# Edits to a nanobody directed at a copper-translocating P-type ATPase

Target, from the copper-translocating P-type ATPase of Actinobacillus delphinicola: MKTTVLKLSELSCGHCVASTKKALEAVPGVVSADVTIDKAIVLGDVDAHALIKAVKDAGYKAQLENDDHTIVLNLSDLSCDHCVGTTKKALEAVPGVSDVQVSLNKAIVKGDASPEALITAVEKAGYKATLASAK

Starting binder, a 117-residue nanobody (VHH): QVQLQESGGGLVEAGGSLRLSCLGSGLLSSFNAMGWFRQAPGKEREFVASIFLKYGSTNYADSVKGRFTISRDNAKNTVYLQMSSLKPEDTAVYYCAGFNYYGYEVWGQGTQVTVSS

Predicted starting complex, target first:
């Protein structure tokens, strides 16, 4: 289960917000949705295309919040919380990085750093990283 | 890596109140949303309440609206579920969970709530 963030447009009032929330909650797999004039945050195992379609069918526009700067790395050779902390610090030190989330097997890096710089930083810290496909 | 620990469950009479706590071992800001879920014996786990951490907006299952309140305390790194007007059908194991954009999810071990008639 995951969160999905949509940028909304063409909403002008509280009725529009309520209609959009109802439309999103009707999509199979949606657990809950939080809707404002300019954003929706949706909890559930749901394809973003289905959410965007639901907003469009309600009469408005939605797109995924721009994550063009998000890079997902597969990590290996991490075995403990110390390794996670070291990897996080190494990634945070790369120029252009604005946010880092690290687990034993993945890193999610926001910002405009290149994948090569991120992989190099993880390798310099003593671990291995490969570029993962976005889901 | 964040771990979640629930507390505050127990036995309570119908009409009574309990407050559940969910303490994070790491920053809860690593999640976009947190929630409470419950599982009664012989039933599937069901959604109870959620809080979206950026703006603090909340959502509830229809069965608990007006009776339960989810909230957070960032200074204590804790999310709460205030339960009031409890009914025997609220009897379940209650789970705290956190979620992010990429499908990372963390679940607590659960705390038992038992409401006697």
């Amino acid at each position: 289960m995951k969160t999905t963030v949509l940028k909304l447009s063409e909403l002008s009032c509280g009725h529009c917000v309520a209609s959009t929330k109802k439309a999103l909650e009707a999509v199979p797999g949606v657990v809950s949705a939080d809707v404002t004039i300019d954003k929706a945050i949706v909890l559930g195992d749901v394809d973003a295309h289905a959410l965007i379609k639901a907003v469009k069918d309600a009469g408005y526009k939605a797109q995924l919040e721009n994550d063009d700067h998000t890079i997902v790395l597969n990590l290996s050779d991490l075995s403990c919380d110390h390794c996670v902390g070291t990897t996080k610090k190494a990634l945070e030190a790369v120029p252009g990085v604005s946010d880092v989330q690290v687990s034993l097997n993945k890193a999610i890096v926001k910002g405009d750093a290149s994948p090569e710089a991120l992989i190099t930083a993880v390798e310099k810290a003593g671990y291995k990283a490969t570029l993962a496909s976005a889901k | 890596q964040v771990q979640l620990q629930e507390s505050g469950g127990g036995l309570v009479e119908a009409g009574g109140s309990l407050r559940l706590s969910c303490l994070g071992s790491g920053l809860l800001s690593s999640f976009n949303a947190m929630g409470w879920f419950r599982q009664a014996p012989g039933k599937e786990r069901e959604f109870v309440a959620s809080i979206f951490l950026k703006y603090g907006s909340t959502n509830y299952a229809d069965s608990v609206k007006g009776r339960f309140t989810i909230s957070r305390d960032n200074a204590k790194n804790t999310v709460y579920l205030q339960m009031s007007s409890l009914k025997p059908e609220d009897t379940a194991v209650y789970y705290c969970a956190g979620f992010n954009y990429y499908g990372y999810e963390v679940w607590g071990q659960g705390t038992q709530v038992t409401v006697s008639s």

The target site lies mainly on β-strands, which contribute Thr3, Val5, Val31 to Thr36, Ile41 and Leu43 and, further along the chain, Thr70, Val72, Gln101, Val102 and Ile108. Loops add Met1, Glu65 to Asp67 and Ser103, and helical residues include Glu25 and Val84.

All structures and outcomes here come from a structure prediction model, and none has been measured. Residues are numbered sequentially along each chain, without an antibody numbering scheme. Each variant is made from and compared with the working design, the best binder up to that point.

## 1. K54R

The K54R variant is set against the starting design, and its predicted binding is about the same. This CDR2 edit trades one positive side chain for another. Neither binder can be placed reliably on the target, so there are no contacts to compare. Lys54 is retained.

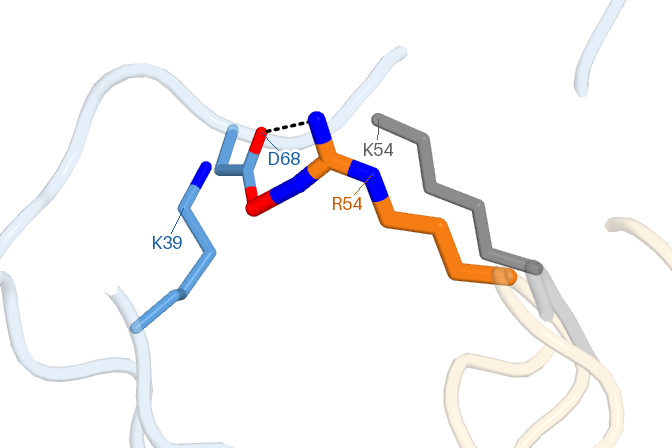
Overlay of K54R with target Lys39 and Asp68, showing the old side chain in gray, the new in orange and target residues in blue. In every panel, a dashed line is a polar contact in that particular model; the text counts only contacts that most of the models share.

## 2. Y101R

The change is Y101R, and the predicted verdict is stabilizing for binding. With tyrosine at this CDR3 position the binder has no defined placement; with arginine it acquires one. Arg101 hydrogen-bonds through its backbone to target Thr3 and rests against target Val5. It also hydrogen-bonds to the backbone of target Glu65 and forms a salt bridge with target Asp67. A long, positive side chain plausibly suits this acidic loop better than a neutral ring. Y101R enters the working design.

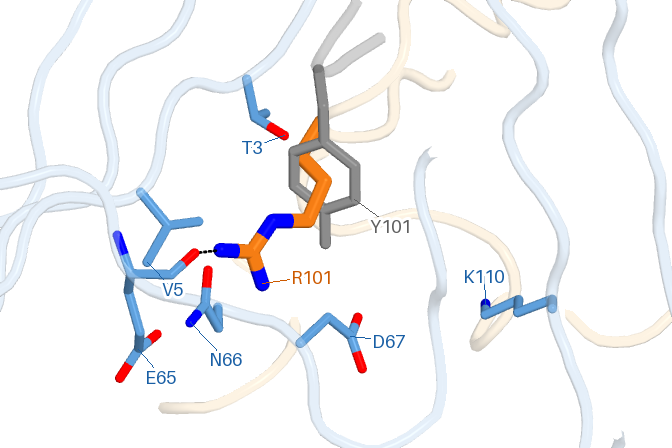
Y101R with target Thr3, Val5, Glu65 and Asp67.

## 3. Y104N

Y104N can be called neutral for predicted binding. Neither tyrosine nor asparagine at this CDR3 position holds a steady contact. The binder repositions, bringing its Tyr55 against target Ile41 and its Ser57 against target Asp34, without net benefit. Tyr104 stays.

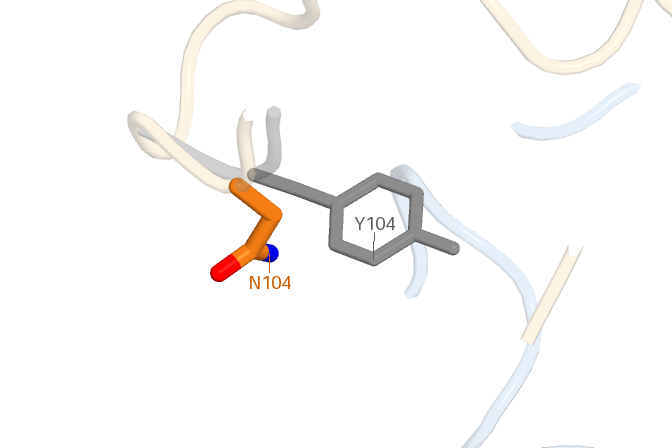
Overlay of Y104N, with no target residue near enough to draw.

## 4. F99L

Set against the working design, the F99L variant is predicted to bind far less well. Phe99 in CDR3 lies against target Met1 and Leu43, whereas the leucine variant has no reliable placement. Leucine is also hydrophobic, so this patch appears to need the size or flat face of the ring. The edit is dropped.

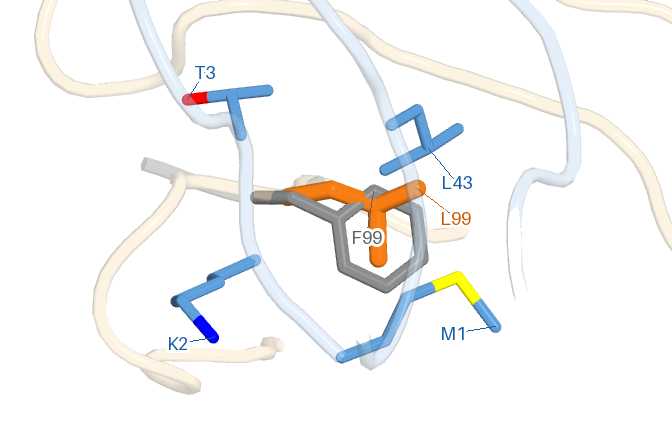
Overlay of F99L with target Met1, Lys2, Thr3 and Leu43.

## 5. E105W

For E105W, the computed verdict is strongly destabilizing for binding. Glu105 in CDR3 hydrogen-bonds to the backbone of target Met1; with tryptophan, the arrangement of the complex becomes uncertain. Either the lost acceptor or the added bulk could be responsible. Glu105 is kept.

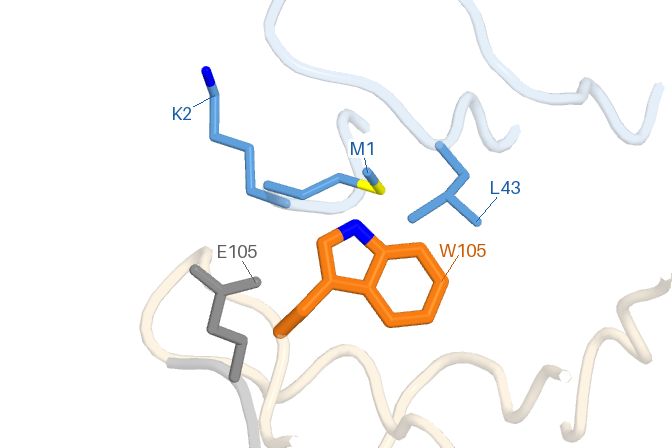
Overlay of E105W with target Met1, Lys2 and Leu43.

## 6. Y102F

Y102F counts as neutral for modelled binding. Tyr102 in CDR3 contacts target Thr70 and Ile108. Without the hydroxyl the binder shifts, and Phe102 meets target Ile71, Ala113, Ser114 and Pro115 instead. One packing surface seems to substitute for the other, and the working design is unchanged.

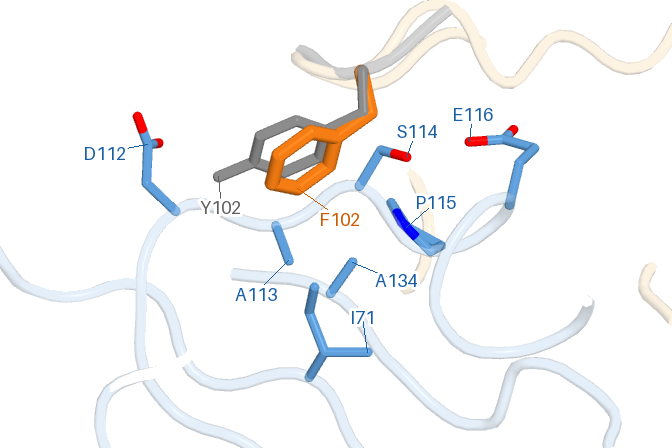
Overlay of Y102F with target Ile71, Ala113, Ser114 and Pro115.

## 7. F52G/F99L

The F52G/F99L variant is compared with the working design, and its predicted binding is far inferior. Phe52 in CDR2 covers target Ser32, Ala33, Asp34, Ile41 and Leu43, while Phe99 in CDR3 covers target Met1 and Leu43. Without these rings no dependable pose emerges. F99L is very damaging alone, so the cost of F52G cannot be separated. Neither edit is kept.

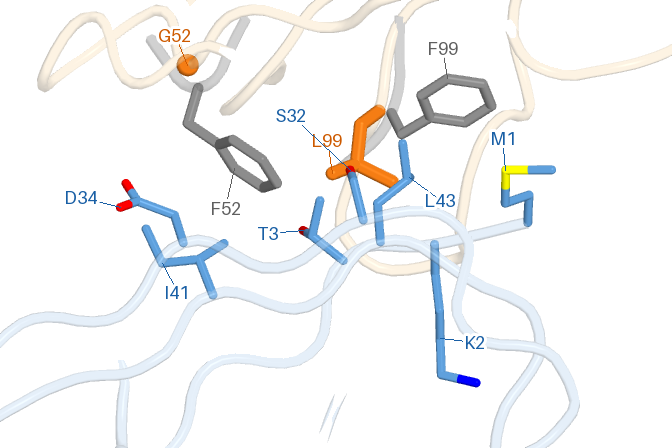
Overlay of F52G/F99L with target Met1, Ser32, Asp34, Ile41 and Leu43.

## 8. Y55R

The edit is Y55R, and it is predicted to stabilize binding. Tyr55 in CDR2 only grazes target Asp34 and Lys39. Arg55 lies along target Asp34 and Thr36 and forms a salt bridge with the aspartate, which likely explains the gain. As the pose adjusts, binder Asn59 gains a hydrogen bond to target Glu25, and binder Leu27 and Tyr102 reach target Leu131 and Asp112, respectively. Y55R is carried forward with Y101R.

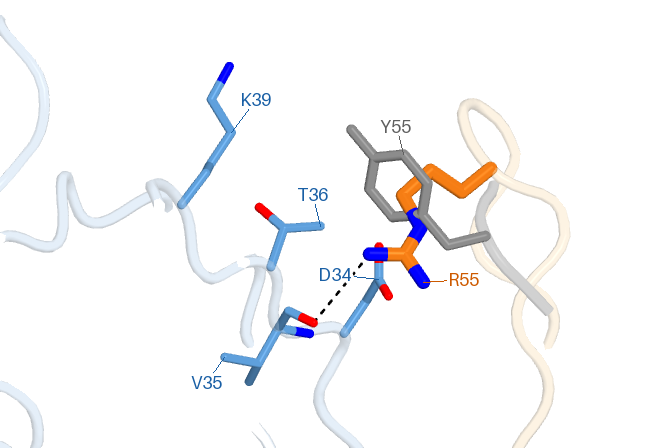
Y55R with target Asp34, Val35, Thr36 and Lys39.

## 9. N59Y

N59Y amounts to a large loss in predicted binding. Asn59 in CDR2 hydrogen-bonds to target Glu25 and touches target Ser32, but the tyrosine variant cannot be positioned with confidence. The ring may be too large for a place occupied by a short amide. Asn59 stays.

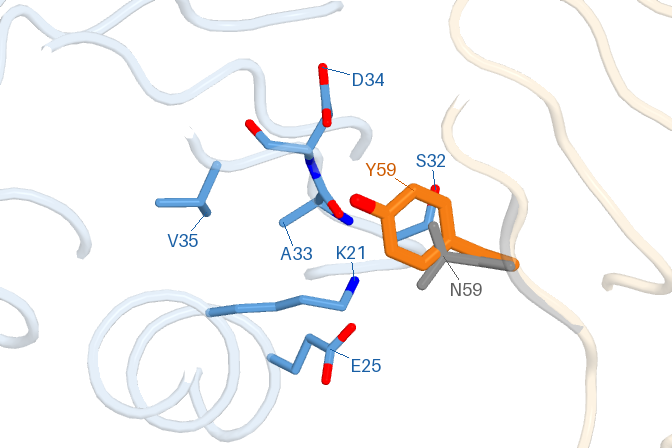
Overlay of N59Y with target Lys21, Glu25 and Ser32.

## 10. R55F

Against the working design, the R55F variant shows inferior predicted binding. Phe55 in CDR2 still meets target Thr36 but lacks the packing and salt bridge that arginine makes with target Asp34. Binder Asn59 also loses its hydrogen bond to target Glu25, and binder Tyr102 and Tyr104 leave target Pro115 and Glu116. Both aromatic residues tried here trail arginine, which suggests that charge matters. Arg55 is retained.

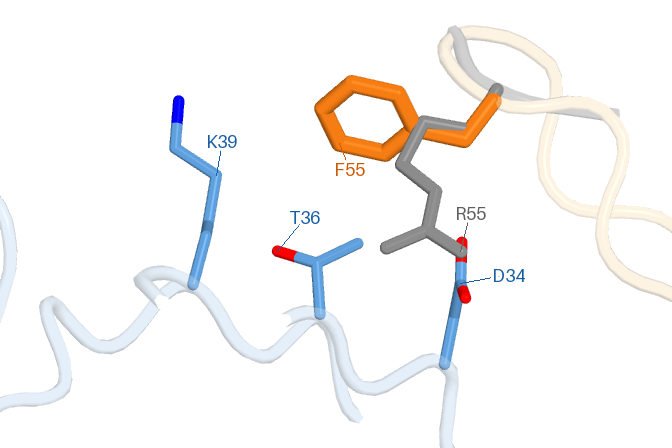
Overlay of R55F with target Asp34, Thr36 and Lys39.

## 11. F52L/R101K

The change is F52L/R101K, and the predicted verdict is strongly destabilizing for binding. In the working design, Phe52 in CDR2 spans target Ser32 to Asp34 and Ile41, while Arg101 in CDR3 contacts target Val5 and bonds through its backbone to target Thr3. The variant has no settled placement. Preserving hydrophobicity and charge is apparently not enough, although either edit could be the cause. Both are discarded.

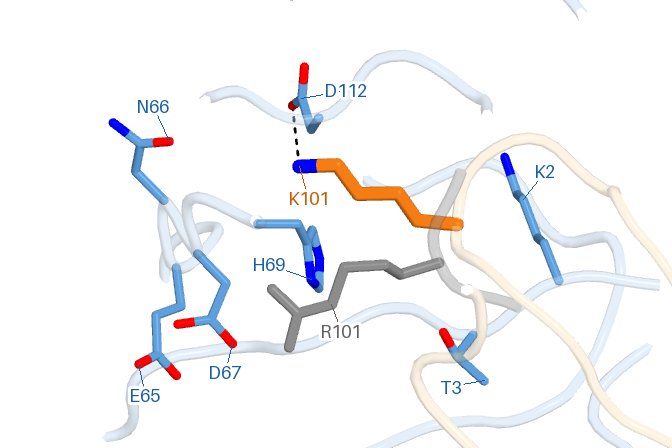
R101K with target Thr3, Glu65, Asn66 and Asp67.

## 12. N32R/S57T

N32R/S57T can be called a major setback for modelled binding. Asn32 in CDR1 hydrogen-bonds to target Thr3 and sits against it and target Ile41; Ser57 in CDR2 hydrogen-bonds to target Asp34. With both enlarged, the binder's position is uncertain. Long arginine or branched threonine may disturb these close polar contacts, but their effects are not separated. Neither is adopted.

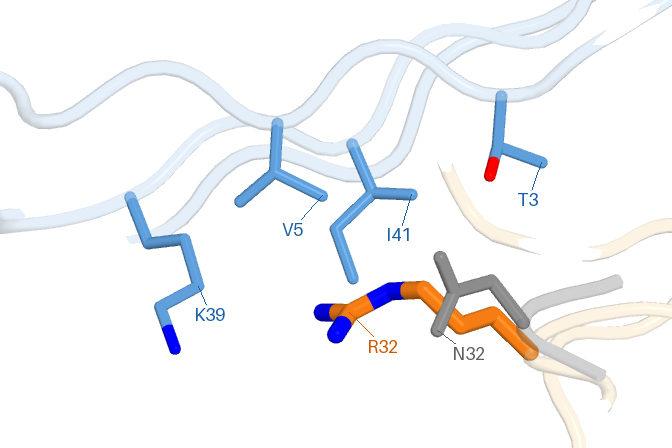
Overlay of N32R with target Thr3, Val5, Lys39 and Ile41.

## 13. F52W

The F52W variant is set against the working design, and its computed binding is far inferior. Trp52 in CDR2 keeps target Ile41 and reaches target Val5, but leaves the target's Ser32 to Asp34 strand. In the altered pose, binder Arg55 loses target Thr36, and binder Asn59 hydrogen-bonds to target Ser32 instead of Glu25. Binder Lys54 moves away from the like-charged target Lys39, without rescuing the variant. The larger ring probably fits this surface poorly, and Phe52 stays.

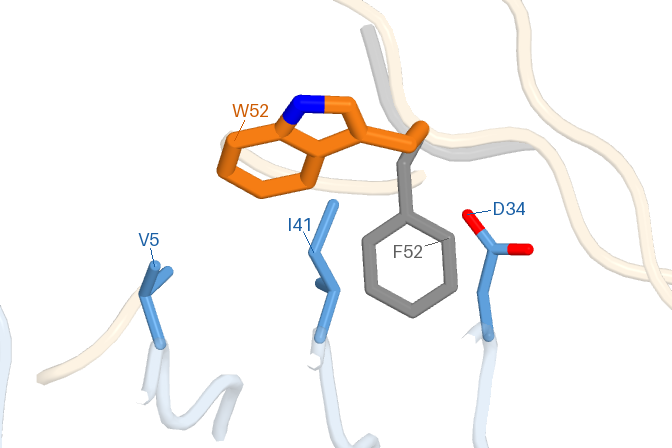
Overlay of F52W with target Val5, Asp34 and Ile41.

## 14. N59D

For N59D, the predicted effect on binding is strongly destabilizing. Asn59 in CDR2 engages target Glu25 and Ser32, whereas the aspartate variant yields no trustworthy pose. Aspartate is similar in size, but replaces a hydrogen-bond donor with a negative charge that the target glutamate would likely repel. The edit is dropped.

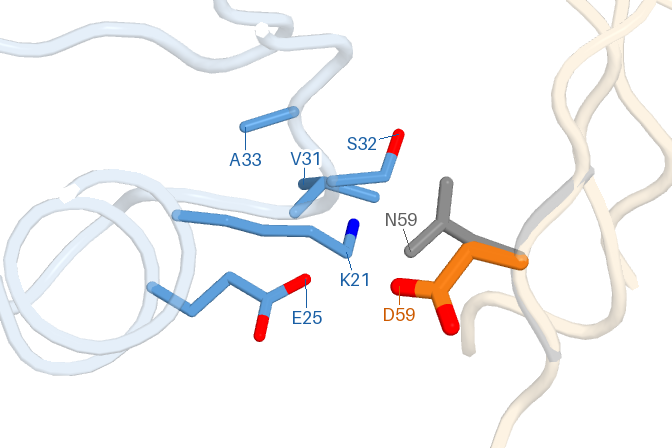
Overlay of N59D with target Lys21, Glu25 and Ser32.

## 15. S30N/K54S

S30N/K54S counts as a gain for predicted binding. In CDR1, Ser30 has no steady partner, while Asn30 rests on target Gln101. In CDR2, Lys54 sits near the like-charged target Lys39, while Ser54 only brushes target Asp34 and Ile41. The new contact, relief of repulsion or both may help.

The binder also resettles. Its Ser57 now lies against target Asp34, and its Tyr102 exchanges target Asp112 and Ala113 for target Thr70 and a hydrogen bond to target Asp67. Its Leu27 leaves target Leu131. Both edits join the working design.

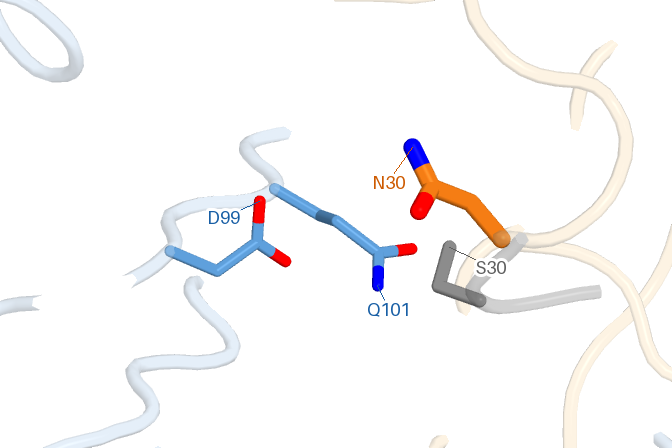
Overlay of S30N with target Asp99 and Gln101.

## 16. Y102R/E105I

Compared with the working design, the Y102R/E105I variant has far inferior predicted binding. In CDR3, Tyr102 hydrogen-bonds to target Asp67 and lies on target Thr70, Val72 and Ile108. Arg102 instead forms salt bridges with target Asp67 and Asp112 and touches target His69. Binder Ile105 still contacts target Met1 but lacks the glutamate's hydrogen bond to its backbone.

The shifted binder also loses its Asn30 contact with target Gln101, its Tyr104 contact with target Ser103 and its Arg101 hydrogen bond to target Glu65. The new salt bridges apparently cannot offset these losses. Neither edit is tested alone, and neither is kept.

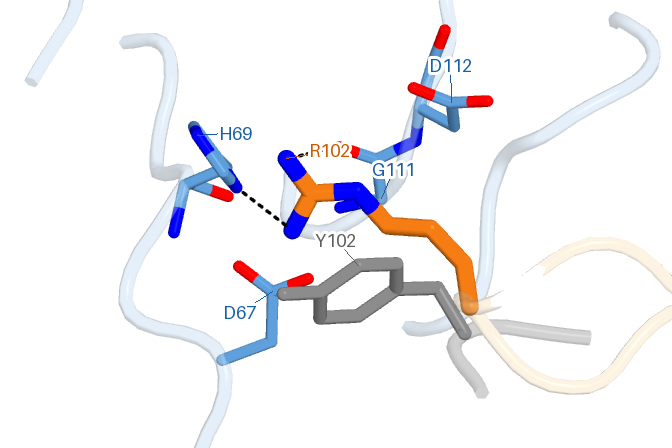
Overlay of Y102R with target Asp67, His69 and Asp112.

## 17. G103Y

The edit is G103Y, and the computed verdict is destabilizing for binding. Gly103 in CDR3 makes only glancing contact with target Lys2 and Lys106, while Tyr103 presses against target Lys2 and Pro115. The pose moves, and binder Arg101 and Tyr102 gain target His69 and Ile71, respectively. However, Tyr102 loses target Asp67 and Val72, and binder Asn30 loses target Gln101. The added bulk seems to displace more useful contacts, so Gly103 remains.

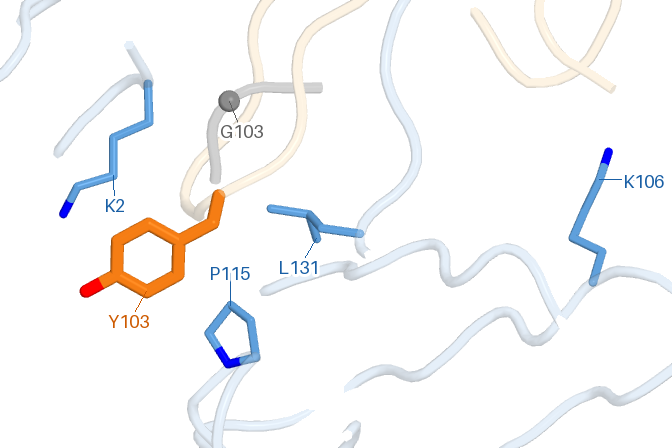
G103Y with target Lys2, Lys106, Pro115 and Leu131.

## 18. F52M

F52M amounts to a large loss in expected binding. Met52 in CDR2 keeps target Asp34 and Ile41 but not target Ser32, Ala33 or Leu43. A flexible chain probably cannot cover the strands as broadly as the phenyl ring. Phe52 is retained.

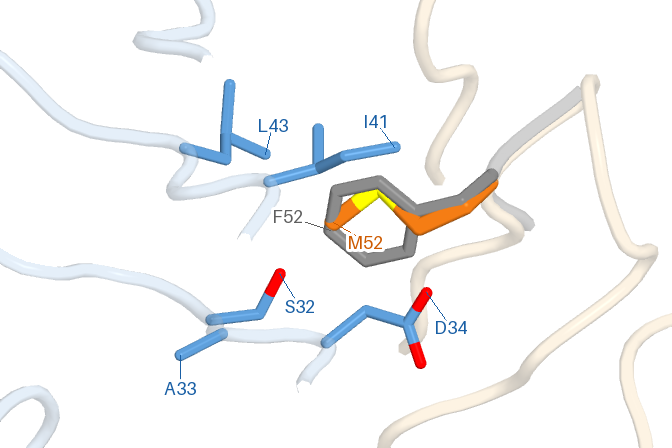
F52M with target Ser32, Ala33, Asp34, Ile41 and Leu43.

## The resulting design

The best design overall carries S30N/K54S/Y55R/Y101R: QVQLQESGGGLVEAGGSLRLSCLGSGLLSNFNAMGWFRQAPGKEREFVASIFLSRGSTNYADSVKGRFTISRDNAKNTVYLQMSSLKPEDTAVYYCAGFNRYGYEVWGQGTQVTVSS

Its predicted binding is far better than that of the starting design, and its modelled interface is moderately confident.

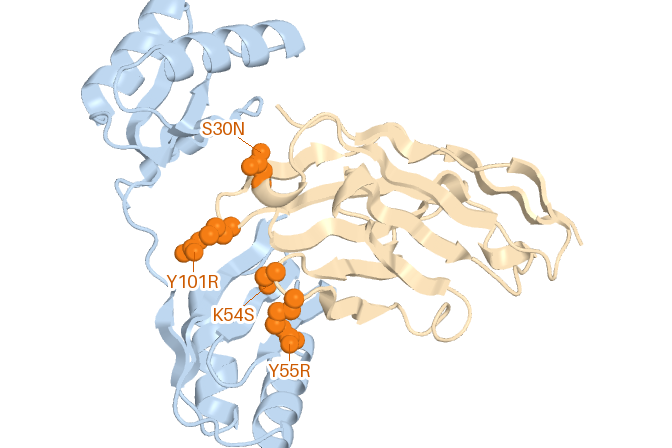
The whole final complex, with the target in pale blue, the binder in pale orange and side chains that differ from the start as orange spheres.

## What the target wants from a binder

The predictions favor phenylalanine at binder positions 52 and 99, covering the target's Ser32 to Asp34 strand, Ile41, Leu43 and Met1. They also favor arginines facing the target's acidic residues. Binder Arg55 pairs with target Asp34, and binder Arg101 with the acidic loop, where its final salt bridge is to target Glu65.

Polar contacts surround these positions. Binder Asn32 and the backbones of Asn100 and Arg101 hydrogen-bond to target Thr3. Binder Ser50, Ser57 and Glu105 bond to target Ser32, Asp34 and the Met1 backbone, respectively. On the binder, a small neutral amide is favored at position 59, either tyrosine or phenylalanine serves at 102 in the setting tested, and Asn30 and Ser54 are favored as a pair.

The predictions disfavor tryptophan or methionine at binder position 52, leucine at 99, aromatic residues at 55, tyrosine or aspartate at 59, and large rings at 103 or 105. Added bulk and extra salt bridges appear not to help when they displace the existing packing and hydrogen bonds.